# Designing a minibinder against a Bacteroides immunity protein

The target was the Immunity MXAN-0049 protein domain-containing protein from Bacteroides cellulosilyticus.

Target sequence: MKYYQLIFNLSEESTAITFDHSINISSFELKKINSEEKADLSNTPILFKTDTKDGTKELDVNLSNHGSIIVSEKFKNIFQNEPLVFFPIELDNYSTYSKYYLIKIINFLDCVNETTTKLTYWTAENASFNKKLIGNYKTISNITIYEEKTKGINIFRLKKFTPIILVSQKFVDAFILNKCDGLKFIPVILSEQ

Starting binder sequence: DIDEDEIFDEALDDPDFDPEKLKELFGLDEEQAEIIEKLKSDDEEIAEKIPDLVDKIINGVAIEYQRKLLKYLKRVLKSKRKDLKEVLK

The two are predicted to dock like this:
């Protein structure tokens, strides 16, 4: 099954509502949503500040200024059986037609072919500021993965480079079929065994 | 722990921000870093290519970095090429 790297659709984003930051959840806690760390989200509801200076278009997938992924109720209804956690959010200064959710992607997979993927690594020498990085990828491009290591999971982050999200062809087909917006998909190469 | 938001704010205030720190902040490879250096130049031959070069860079990084990198590139282009309208809108 083919896989794709998730990225923003820049042309759609340029006229859309900006999700700036959470008013009541720290950026430190929100960054844990994008990691394997457990986040303390005891403050409910999660409040987000929005900005409409660049536009008012509502997208199905949005990125906050601090890397939180925010999705529409339409997206949630389509992908509710995928390995995602949906946290309801409220917008502080904008009335919308859609409900929105902050998402956590549950799965972190170590599926990269490290021989064929263009990589550099964090080492003890260059990661002195954050020793947790040692052994993880520092730069990554031309991504090649082992399909069997994906375990057929339709959406996941890379274990050693968590800012990258991969999705399956099944995810892409559902996204396009349901006319969702906000994303583009960059094919990744499947490694031969 | 180093606060990547503080490093990013420093980069926004300095269009000539250290290219190596920029690479680390956004996980850039050498090709991507070279394209950014081209965008900083006064080279008239790339002026018509700026939208495509910006798209190539932004589409080539992890989704988490795209919004910040776009903001950085808009700042750099406005600083280095003052006759340009907004490149990405």
């Amino acid at each position: 099954m083919k896989y794709y790297q998730l990225i923003f659709n820049l042309s759609e984003e340029s006229t859309a509502i900006t999700f700036d930051h959470s008013i009541n959840i720290s950026s430190f806690e929100l960054k844990k949503i994008n990691s394997e760390e457990k986040a303390d989200l005891s403050n409910t509801p999660i409040l987000f500040k929005t900005d409409t200076k660049d536009g008012t278009k509502e997208l199905d997938v949005n990125l906050s200024n601090h890397g939180s992924i925010i999705v529409s109720e339409k997206f949630k209804n389509i992908f509710q059986n995928e390995p995602l956690v949906f946290f309801p959010i409220e917008l502080d200064n904008y009335s919308t037609y859609s409900k929105y959710y902050l998402i956590k992607i549950i799965n972190f997979l170590d599926c990269v072919n490290e021989t064929t993927t263009k990589l550099t690594y964090w080492t003890a020498e260059n990661a002195s500021f954050n020793k947790k990085l040692i052994g993880n990828y520092k730069t990554i491009s031309n991504i090649t993965i082992y399909e069997e290591k994906t375990k057929g999971i339709n959406i996941f982050r890379l274990k050693k480079f968590t800012p990258i999200i991969l999705v399956s062809q099944k995810f892409v087909d559902a996204f396009i079929l349901n006319k969702c917006d906000g994303l583009k998909f960059i094919p990744v190469i499947l490694s031969e065994q | 722990d180093i606060d990547e938001d503080e490093i990013f704010d420093e980069a926004l205030d300095d269009p000539d921000f250290d290219p190596e720190k920029l690479k680390e902040l956004f996980g850039l490879d050498e090709e991507q870093a070279e394209i950014i250096e081209k965008l900083k130049s006064d080279d008239e031959e790339i002026a018509e290519k700026i939208p495509d070069l910006v798209d190539k860079i932004i589409n080539g990084v992890a989704i988490e970095y795209q919004r910040k990198l776009l903001k950085y590139l808009k700042r750099v282009l406005k600083s280095k090429r003052k006759d340009l309208k907004e490149v990405l809108k």

All structures and binding outcomes here are computer predictions from a model's assessment of the interface, not measurements.

## Helix 5 and the supporting loops

The first variant combined L28->P/I58->M/E64->D. Binder L28 grazed target T139, I58 rested on target L10, and E64 formed a salt bridge with target R157 while touching target P163. The variant ranked far worse than the parent sequence, and no reliable complex was predicted. Aspartate may have been too short for the bridge, or proline may have distorted its loop, but the effects could not be separated.

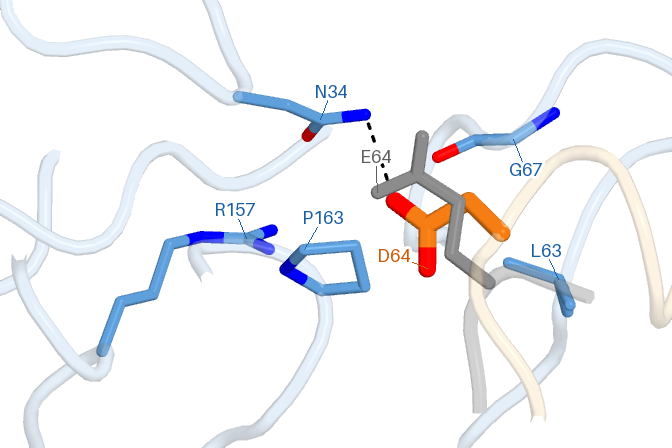
E64->D near target N34, R157 and P163, with the old side chain gray, the new one orange and target residues blue. Throughout, dashed lines are the polar contacts of just the one model drawn; the text counts only contacts that most of the models share.

R67->M replaced a helix 5 arginine that formed a salt bridge with target E13, hydrogen-bonded to target T18 and N65, and lay against target L63. The calculation strongly disfavored it. No convincing binding mode emerged, suggesting that this parent sequence relied on polar contacts that methionine could not supply.

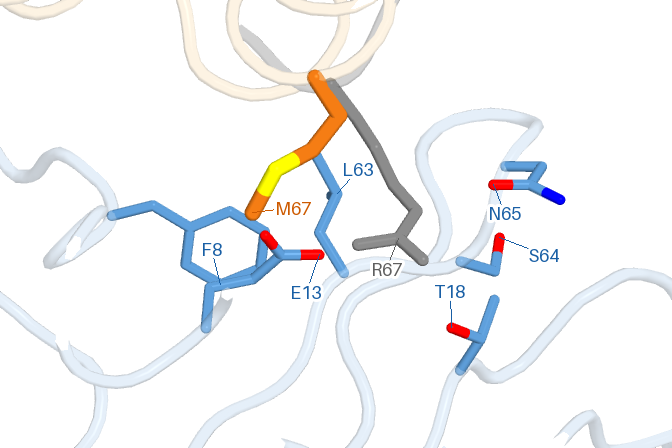
R67->M overlaid on the parent pose, near target E13, T18, L63 and N65.

I63->V shortened a helix 5 side chain nestled against target L6, I7, F8 and I165. It ranked about level with the parent sequence, which was retained. Valine reached the same hydrophobic partners, probably explaining the tolerance, although binder R67 stopped packing against target N65.

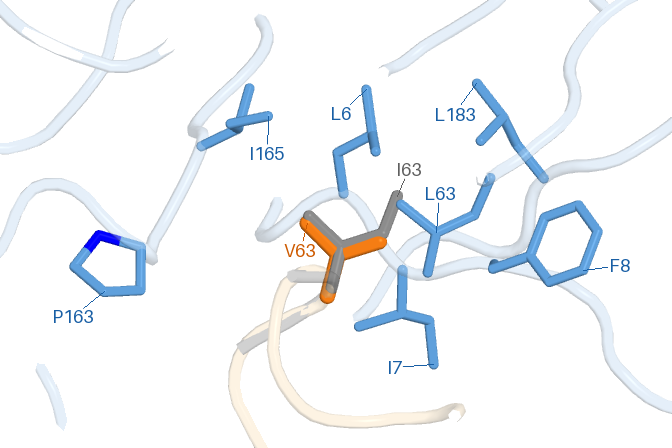
I63->V among target L6, I7, F8 and I165.

D29->R reversed the charge of a loop residue that touched and hydrogen-bonded to target S141. This variant ranked far worse and could not be placed reliably on the target. Losing aspartate's hydrogen bond, or adding a bulky positive group, may have been responsible.

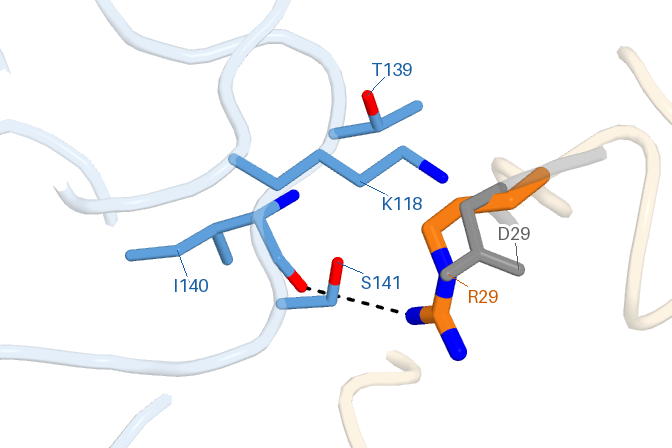
D29->R near target K118, T139 and S141.

E64->V/Q66->V/R67->K altered the polar side chains of helix 5. Binder E64 and R67 paired with target R157 and E13, respectively, while Q66 lay against target I7 and F8 and hydrogen-bonded to the F8 backbone. The combination was heavily disfavored, leaving no dependable complex. Valine side chains cannot form hydrogen bonds and lysine only partly mimics arginine, so several losses may have accumulated.

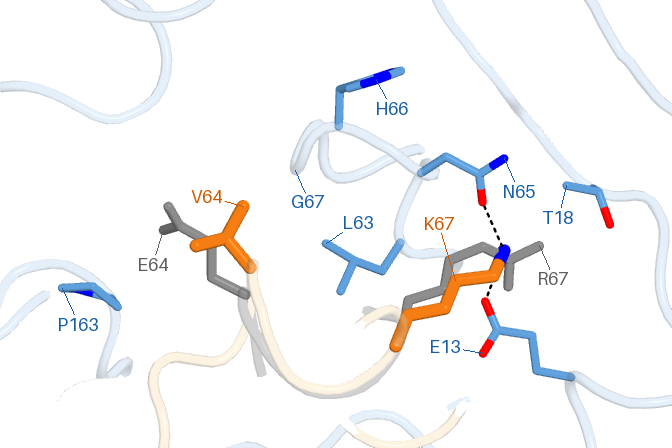
R67->K and E64->V near target E13, T18, N65 and P163.

## From helix 4 into helix 5

A62->Q enlarged the loop residue just before helix 5, which sat against target P163 and I164. It ranked far below the parent sequence. With no trustworthy pose to inspect, one plausible inference was that glutamine did not fit where a methyl group had.

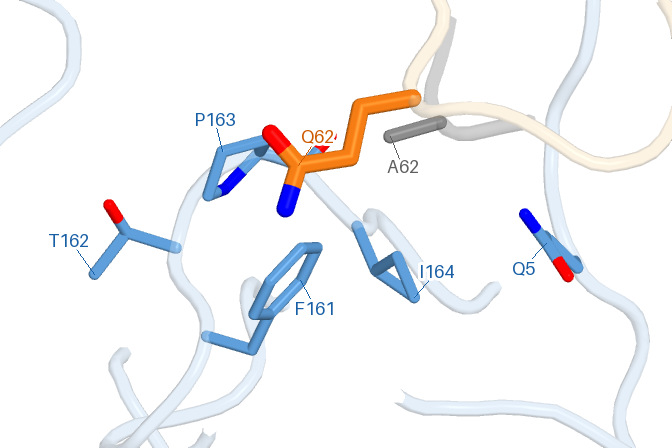
A62->Q overlaid on the parent pose, beside target P163 and I164.

N59->Y changed a helix 4 residue in contact with target I7. The calculation disfavored it by a wide margin and found no clear binding mode. The ring may have been too bulky, despite its hydrophobic neighbor.

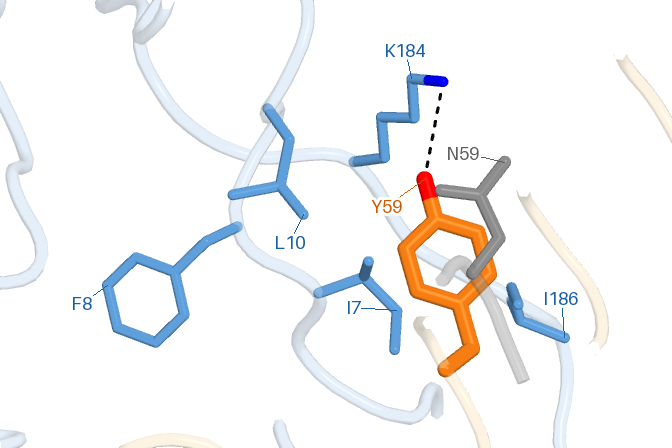
N59->Y near target I7, F8, L10 and K184.

The next variant carried I2->Y/R67->N/L70->I. Binder I2 leaned on target F129, R67 held its polar network around target E13, and L70 brushed target L10. The variant ranked much worse, with no reliable placement. Asparagine perhaps fell short of arginine's partners, though either accompanying mutation could have contributed.

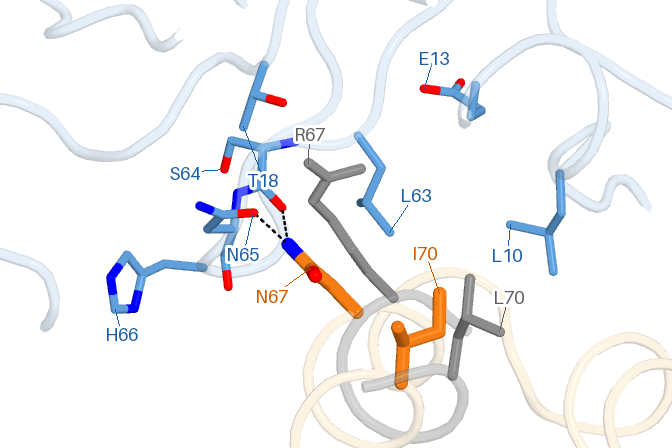
R67->N and L70->I near target L10, E13, T18 and N65.

## Helix 5 against the target's strands

R67->H substituted a ring for the arginine that engaged target E13, T18, L63 and N65. The ranking was essentially unchanged, and the parent sequence stayed. Histidine packed against target F8, E13 and L63, and hydrogen-bonded to E13 and the backbones of target L63 and S64. These contacts apparently compensated for the lost salt bridge.

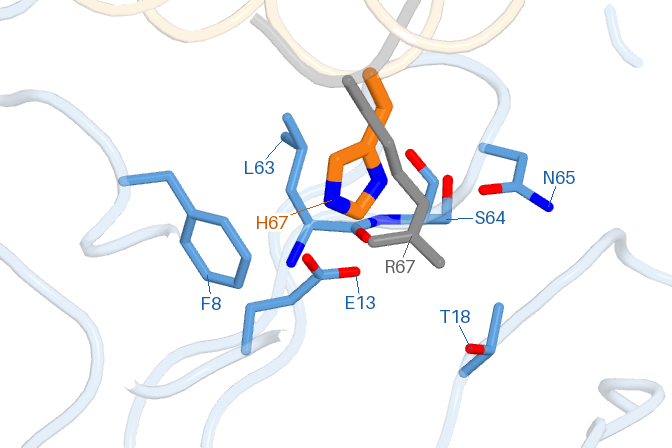
R67->H beside target F8, E13, L63 and S64.

I63->T introduced a hydroxyl where isoleucine met target L6, I7, F8 and I165. It was strongly disfavored, and no credible complex resulted. Because the similarly sized valine had been tolerated, the likely cost was burying a polar group among hydrophobic side chains.

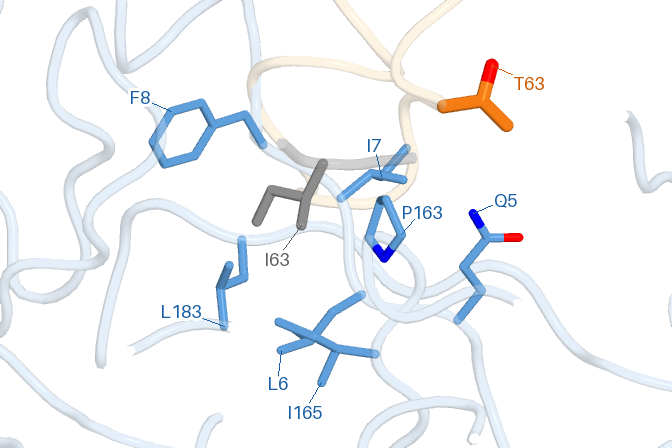
I63->T overlaid on the parent pose, among target L6, I7, F8 and I165.

I63->F put an aromatic ring where isoleucine met that same hydrophobic patch. It ranked far better and became the parent sequence. Phenylalanine kept the old partners and also reached target L63, I69 and L183, suggesting that it filled the pocket more completely. The backbones of binder F63 and E64 now hydrogen-bonded to the backbone of target P163. Binder R67 gained contact with target S64 and binder K68 with target H66, while binder E24 stopped packing against target K138.

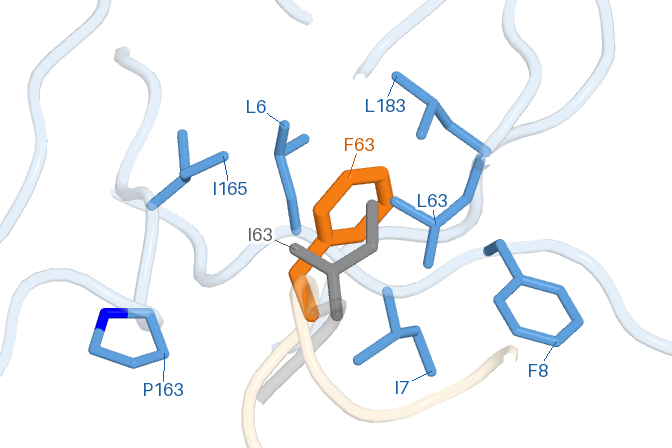
I63->F among target L6, F8, L63, I165 and L183.

G27->N/R67->M/L69->M came next. Binder G27 skimmed target K138 and T139, R67 bonded to target E13, T18 and N65, and L69 had no consistent target contact. The calculation favored this variant, which became the parent sequence. N27 hydrogen-bonded to the backbone of target K138 and touched target F161, while M67 lay against target F8, E13, L63, S64 and N65. M69 also lacked a consistent partner, and binder N59 and A62 lost contact with target I7 and I164, respectively.

R67->M alone had been strongly disfavored in the starting design. Anchoring by F63 may have made arginine's polar bonds dispensable, or the accompanying mutations may have compensated; no single mutation could be credited.

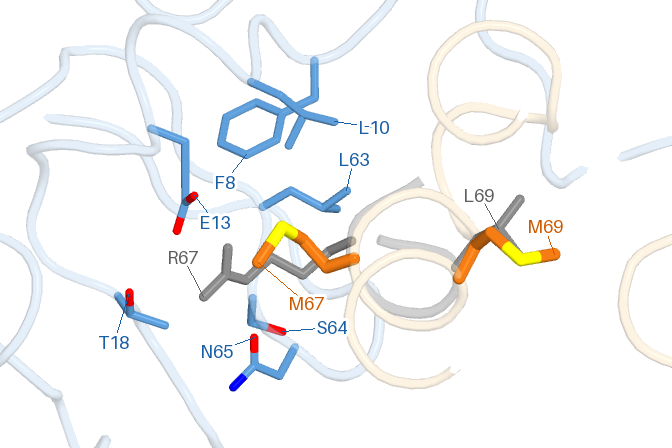
R67->M and L69->M with target F8, E13, L63, S64 and N65.

## The rim and center of the interface

K68->F replaced a helix 5 lysine resting against target H66. It ranked far worse than the new parent sequence, with no well-defined complex. A rigid ring may have suited this spot less than a flexible, charged chain, although the contacts did not explain so large a drop.

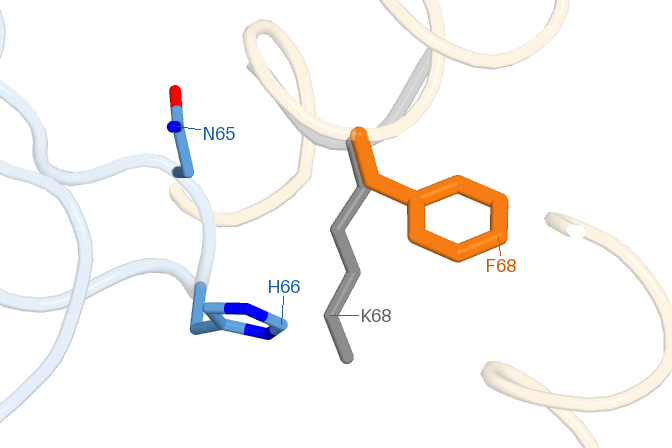
K68->F overlaid on the parent pose, beside target N65 and H66.

D3->E/I58->V/E64->M changed binder D3, which paired with target K31, and I58, which touched target L10. It also replaced E64, which bridged to target R157 and hydrogen-bonded to target N34 and P163. The calculation strongly disfavored the set and gave no reliable pose. Removing E64's carboxylate was a plausible cause, but was not tested alone.

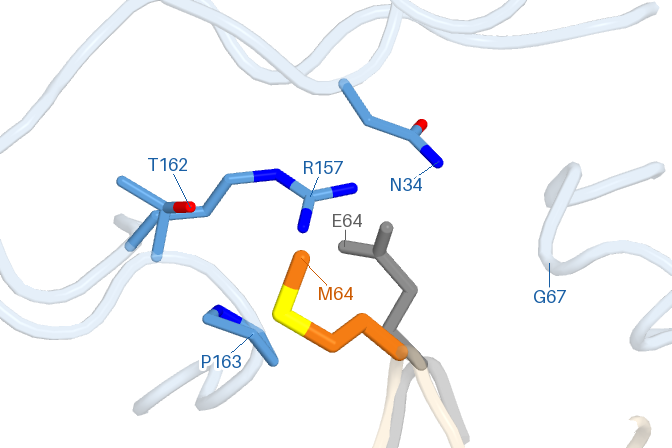
E64->M overlaid on the parent pose, near target N34, R157 and P163.

D1->Y/L28->F/D29->N changed loop residues: binder D1 grazed target F129 and N130, while L28 and D29 brushed target T139. The variant ranked far worse and had no convincing placement. Such light contacts offered little explanation; altered loop shape or lost negative charge might have mattered.

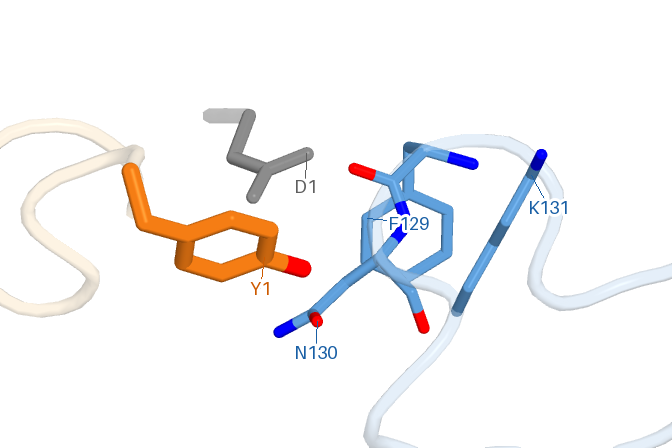
D1->Y overlaid on the parent pose, near target F129, N130 and K131.

A62->I/F63->L/E64->N changed the start of helix 5. Binder A62 met target P163, F63 occupied the hydrophobic pocket, and E64 engaged target N34, R157 and P163. This combination was heavily disfavored, and its binding mode was unresolved. Crowding at position 62, poorer filling at 63 and a lost charge at 64 were all possible causes.

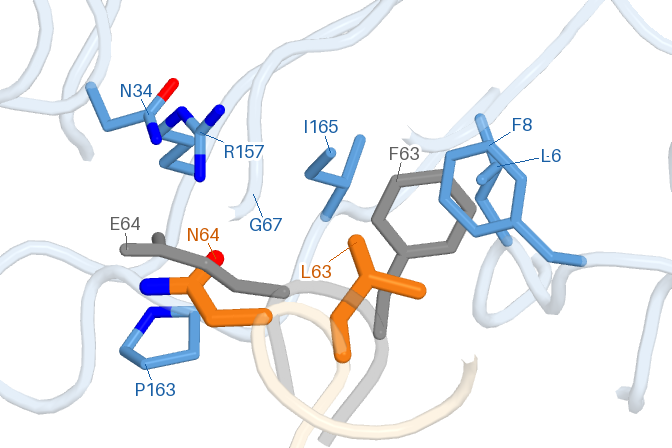
F63->L and E64->N near target L6, F8, N34, R157 and P163.

## The whole interface

The best design carried G27->N/I63->F/R67->M/L69->M. It ranked far better than the starting design, with a confidently predicted interface.

Final binder sequence: DIDEDEIFDEALDDPDFDPEKLKELFNLDEEQAEIIEKLKSDDEEIAEKIPDLVDKIINGVAFEYQMKMLKYLKRVLKSKRKDLKEVLK

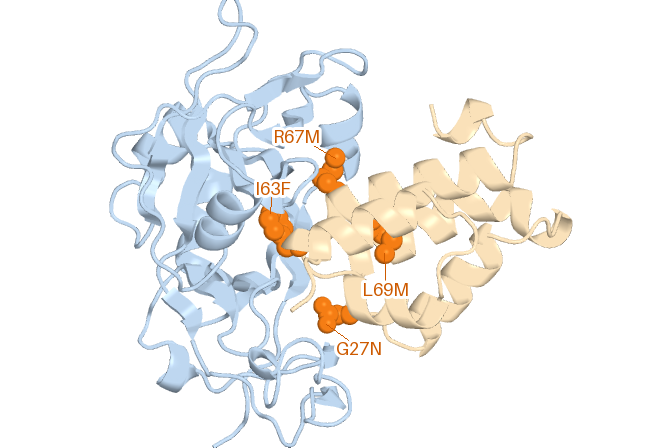
The final complex, with the target pale blue, the binder pale orange and side chains that differ from the start as orange spheres.

The predictions favored an interface centered on binder helix 5, with phenylalanine at position 63 filling the pocket around target L6, F8, I165 and L183. This was the only gain traced to a single mutation. Around it, the favored design kept a small A62 against target P163, an acidic E64 facing target R157, and Q66 bonded to the backbone of target F8, although positions 64 and 66 were never mutated alone.

Binder position 67 depended on context: arginine or histidine suited the starting design, while methionine was accommodated alongside F63, N27 and M69. At the rim, binder D3 and D5 paired with target K31, and binder N27 reached the backbone of target K138.

The predictions argued against a polar side chain at binder position 63, added bulk at 62, aromatic rings at 59 or 68, arginine at 29, and combinations that replaced E64.